# A minibinder against V-type proton ATPase subunit E

One arginine of the target, bacterial V-type proton ATPase subunit E, faces both a glutamate and an arginine on the starting binder. It belongs to a helical surface of mixed charged and hydrophobic residues, which the 63-residue binder meets mainly through helices 2 and 3.

Target: MASELIDLLEREAEAERERVLSEARERAARILQETEAEAKAKLEEHRRRVAAEVEAARVRAQGLANLQVTSLLLETKDQLVAEVFRRAEEELDRLADDPARYPSVLRELLREAASGFHSRVVVECPERDVATVEAAARELGLSAEVRPSSDVRGGVRVRSEDGRFTVENTLRSRLERARQVLLSEVADVLWGD

Starting binder: SDFFDELEEAAREAAGASLPTKLEIFARMAARAIEASLDPRDPPAKVEEIWRRLREFLREIFR

Structure prediction before any mutation:
Amino acid sequence: MASELIDLLEREAEAERERVLSEARERAARILQETEAEAKAKLEEHRRRVAAEVEAARVRAQGLANLQVTSLLLETKDQLVAEVFRRAEEELDRLADDPARYPSVLRELLREAASGFHSRVVVECPERDVATVEAAARELGLSAEVRPSSDVRGGVRVRSEDGRFTVENTLRSRLERARQVLLSEVADVLWGD
Amino acid sequence: SDFFDELEEAAREAAGASLPTKLEIFARMAARAIEASLDPRDPPAKVEEIWRRLREFLREIFR
């Protein structure tokens, strides 16, 4: 009688134990599945984030490299154009120092500068050129007072006596005007568009 | 000497020359064009021809 009751209670305890273990295993399996799915989702999100960061960095690096190449090409073009006109200035300075050629050039610079004036003028020029400009003014029939000026190089500045009108005609001012006309041609030839 | 003759000689000088030498030759001819454009014997048509020929020279020596 007591032995049968003990056996029954032991079977019920064992069955209860098996239910508890079975339910624990099922909960554990669900937790593992959910944890694995979450880990997979986190890994995929991290991969997408890293891929986007790498792509953004690549695009930025490529953009900076392209900008650097373009800037270098433009700087080189500007330097060569500037060098051409700097060397032309040096040649014109040599012309202004050439006693065989410069007096006739200076006479023509004066003639052009004075052509718009109909009355007495003041002509400014470098001190060393005063005698040459005075001779040229007489040859041209100009009513002119010639004055030395440290601000004029390689040519003349002509003013009306009342000071209302001024014309400057120097080799450098002519080269600057030529530069504006030639600039696109020089750039096109050197880099060929 | 005549500007156009000087241009032809400069073109021969520039042929096969280094870039620095070509720049020096062009700068010299640009200055000569300014000087030649100031010759009172030159009619306006010749002044225009001086600048046209200088542009052609530039294209030729850097081609």

All structures and changes in binding here are computed, not measured. Mutations are always in the binder, and each variant is compared with the running best, initially the starting design.

## Helix 2

Would you expect R28→K + L38→P to help this binder engage the target?

Result: No, it should greatly hinder engagement. Binder R28 rests against target E91, and L38 against target E108, L109 and R174. The variant has no reliable placement, plausibly because proline disrupts the helix, though lysine may contribute.

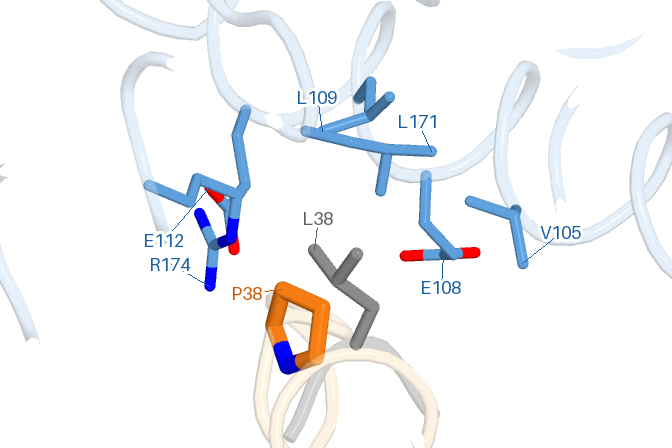
L38→P overlaid on the earlier pose near target E108, L109 and R174, with the old side chain gray, the new orange and target residues blue. Here and below, any dashes link polar atoms that lie close in one sampled model; the text counts only contacts that most of the models share.

Is A27→E + I34→E expected to keep, gain or lose binding?

Result: It is likely to lose much of it. Binder A27 touches target R87 and A88, while I34 nestles among target L92, R174 and L175. Burying either new charge could explain why no convincing complex emerges.

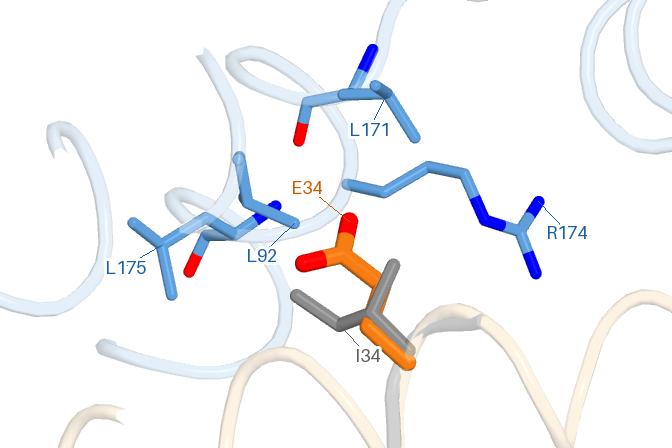
I34→E overlaid on the earlier pose near target L92, R174 and L175.

Is R28→K + E35→A harmful or helpful to the complex?

Result: Very harmful, as modelled. Binder E35 forms a salt bridge with target R101 and touches target L95 and V105. Alanine cannot make that bridge, whereas lysine preserves the charge at 28, so E35 seems the costlier loss.

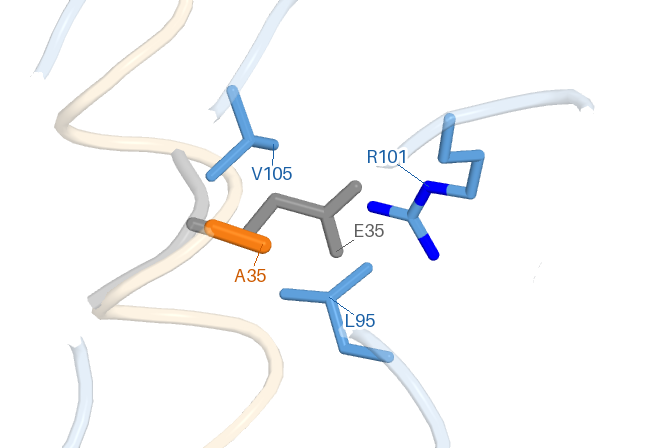
E35→A near target L95, R101 and V105.

Is it true, as my colleague thinks, that E24→K + E35→S binds more poorly than the running best?

Result: Yes, predicted binding is far poorer. Two salt bridges are given up, from binder E24 to target R87 and from binder E35 to target R101. Their separate costs are unknown.

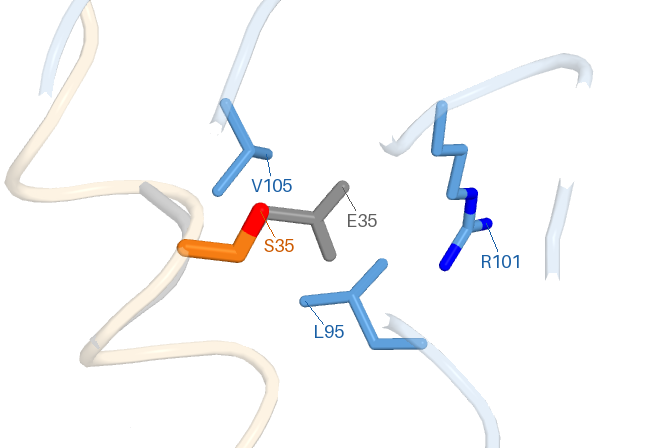
E35→S near target L95, R101 and V105.

Would you expect I34→W to help engagement?

Result: No, it should hinder it severely. This mutation alone leaves the binder's placement uncertain. Tryptophan is hydrophobic but probably too bulky for the space between target L92, R174 and L175.

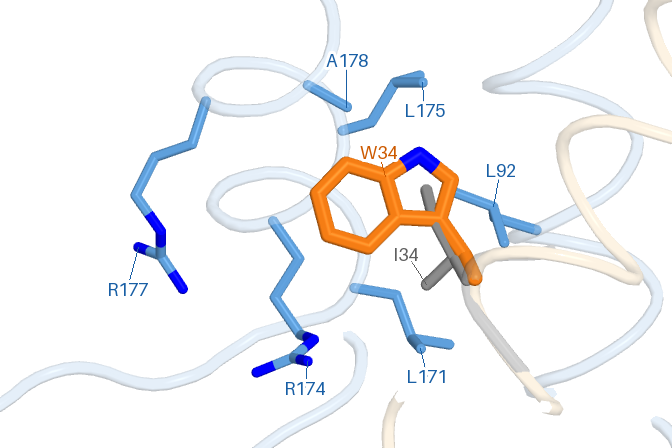
I34→W overlaid on the earlier pose near target L92, R174 and L175.

Should A30→R + I34→V keep, gain or lose binding?

Result: A large loss is likely. Binder A30 only grazes target A88, and arginine would bring charge into largely nonpolar surroundings. Valine shortens the side chain reaching target L92 and L175. Either could be responsible.

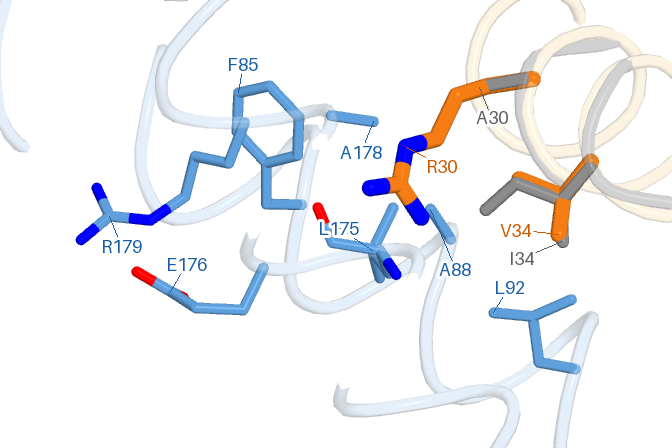
A30→R + I34→V overlaid on the earlier pose near target F85, A88, L92 and L175.

## The start of helix 2, its loop and helix 3

Is A15→D harmful or helpful?

Result: Neither; the prediction is roughly neutral. Neither side chain makes lasting contact with the target from this loop, and the starting design stays.

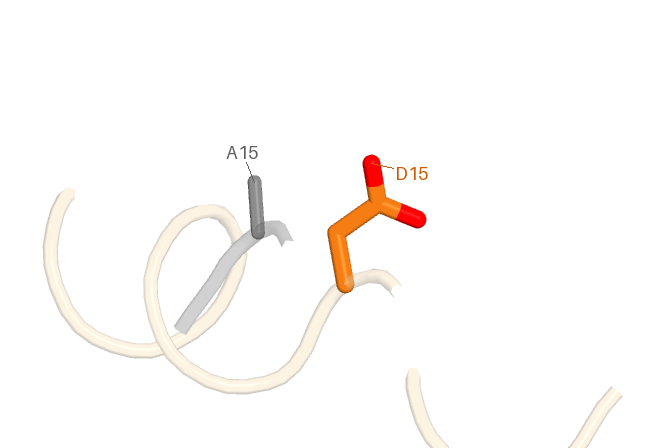
A15→D, with no target residue close enough to draw.

Is my colleague right that L23→V binds more poorly?

Result: No, it is predicted to bind more strongly, and it becomes the running best. Valine keeps leucine's contact with target V84 and adds target E83. Binder L19 now reaches target L80, while binder E24 escapes the like charge of target E91 and binder L58 loses target V189. The smaller side chain may let the helix settle differently.

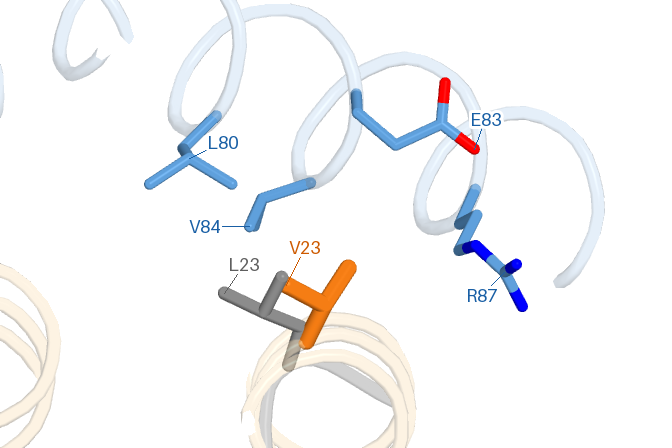
L23→V near target L80, E83, V84 and R87.

Would you expect E24→R + L58→G to help engagement?

Result: Yes, it should help, and both mutations are carried forward. Binder E24 by now only brushes target R87, whereas arginine lies against it. Glycine trades leucine's packing against target V186 for a faint touch on target V189. With like charges meeting and packing reduced, these contacts do not readily explain the gain.

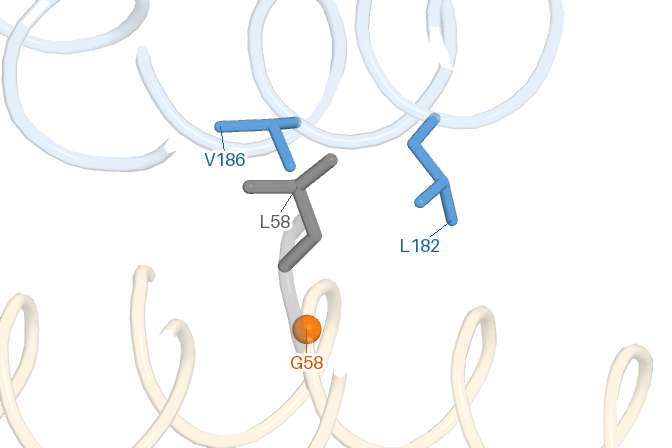
L58→G near target L182 and V186.

## The middle and end of helix 2, and beyond

Is R28→I + E35→D expected to keep, gain or lose binding?

Result: It is likely to lose heavily. Isoleucine removes a positive charge beside target E91. Aspartate keeps the negative charge at 35 but may be too short to meet target R101 and L95 as glutamate does.

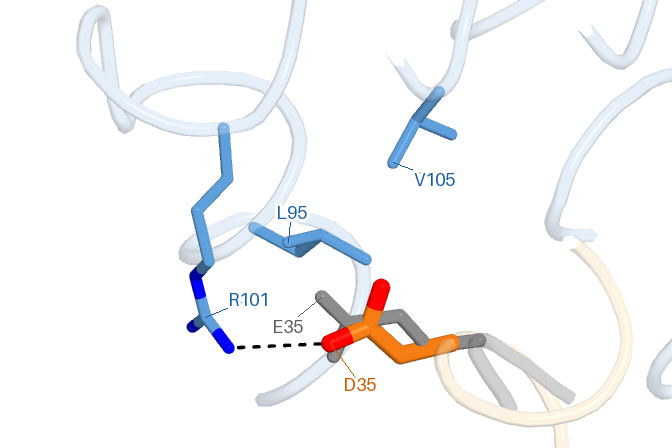
E35→D near target L95, R101 and V105.

Is A31→M + P40→K harmful or helpful?

Result: It is predicted to be very harmful. Binder A31 sits against target E91 and L92, and loop residue P40 against target E108. No dependable arrangement emerges, perhaps because methionine crowds the interface or lysine alters the loop.

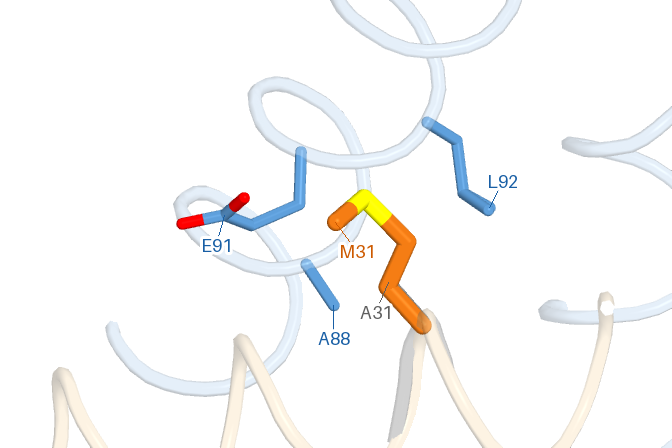
A31→M overlaid on the earlier pose near target A88, E91 and L92.

Is it true that R28→Y + I34→M binds more poorly than the running best?

Result: Yes, computed binding is much weaker. Yet tyrosine still meets target E91, and methionine still meets target L92, R174 and L175, so the contacts leave the loss unexplained. Lost charge attraction or methionine's flexibility might matter.

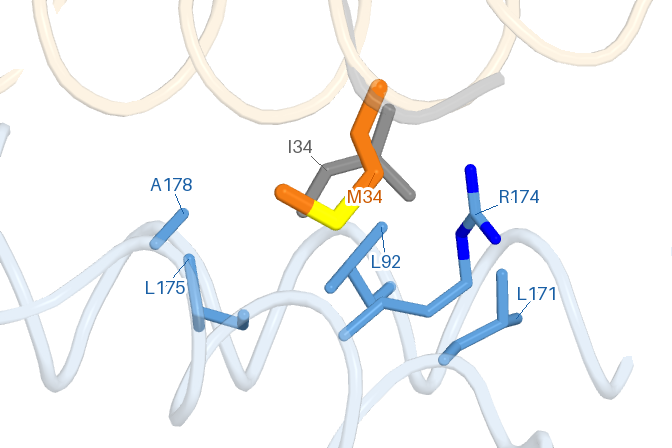
I34→M near target L92, R174 and L175.

Would you expect A31→L + R59→D to help engagement?

Result: No, it should hinder it badly. Leucine may not fit where alanine meets target E91 and L92. On helix 3, binder R59 touches target V189 and forms a salt bridge with target E185, which aspartate would tend to repel.

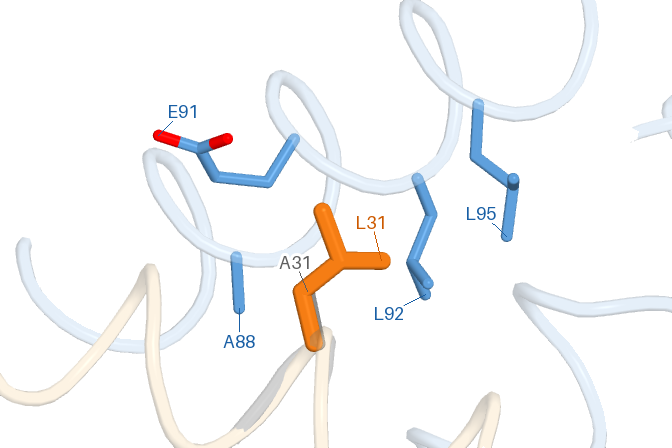
A31→L overlaid on the earlier pose near target A88, E91 and L92.

Should A30→L + D42→N keep, gain or lose binding?

Result: It is likely to gain, and both mutations are kept. Binder A30 has no steady contact in the running best, but leucine reaches target F85, A88, L175 and L182. Loop position 42 has no stable contact either way, and binder P40 loses target E108. Filling the hydrophobic hollow is the likelier cause, although leucine is not tested alone.

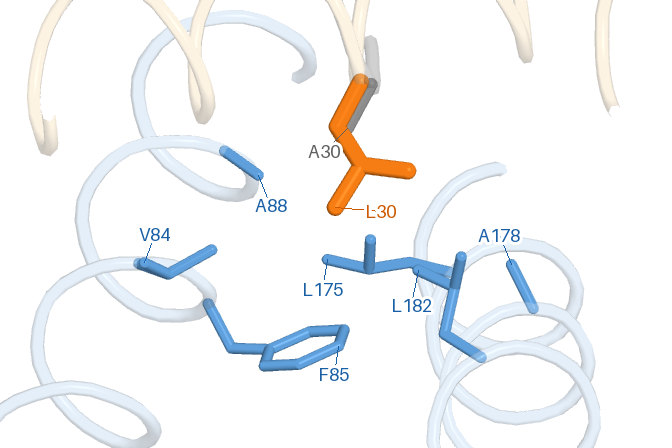
A30→L near target F85, A88, L175 and L182.

Is R32→Y + L38→Q harmful or helpful?

Result: Very harmful, by prediction. Tyrosine removes a like charge near target R101, yet the binder no longer docks convincingly. Polar glutamine may be a poor substitute for leucine against target E108, L109 and R174.

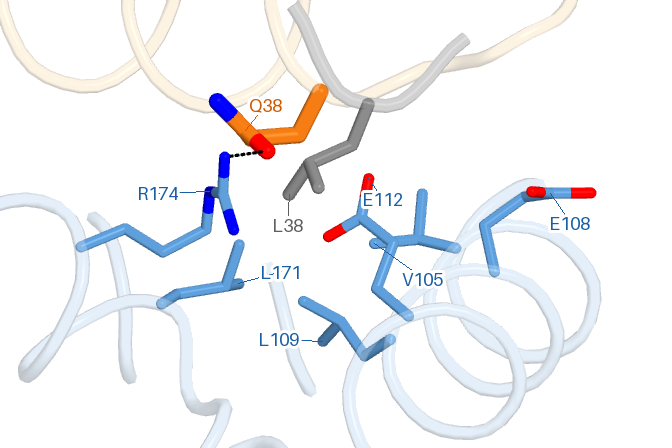
L38→Q near target E108, L109 and R174.

## The whole interface

The overall best carries L23→V + E24→R + A30→L + D42→N + L58→G and is predicted to bind far better than the start.

Final binder: SDFFDELEEAAREAAGASLPTKVRIFARMLARAIEASLDPRNPPAKVEEIWRRLREFGREIFR

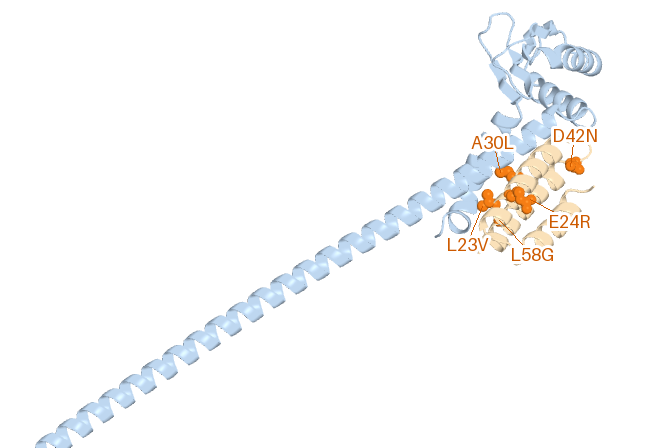
The final complex, with the target pale blue, the binder pale orange and side chains that differ from the start as orange spheres.

The predictions favor a closely fitted hydrophobic face on binder helix 2: valine at 23 against target V84, leucine at 30 beside target F85, isoleucine at 34 between target L92 and L175, and leucine at 38 against target L109. Small alanines appear to suit 27 and 31. Around that face, the best design keeps complementary charges, with binder R28 near target E91 and binder E35 bridging to target R101. Binder W51, R55, R59 and F62 add packing from helix 3.

The clearest thing to avoid is tryptophan at 34. Paired mutations also argue, less directly, against other replacements there, charge at 27 or 30, bulk at 31, shorter side chains at 35, and proline or glutamine at 38.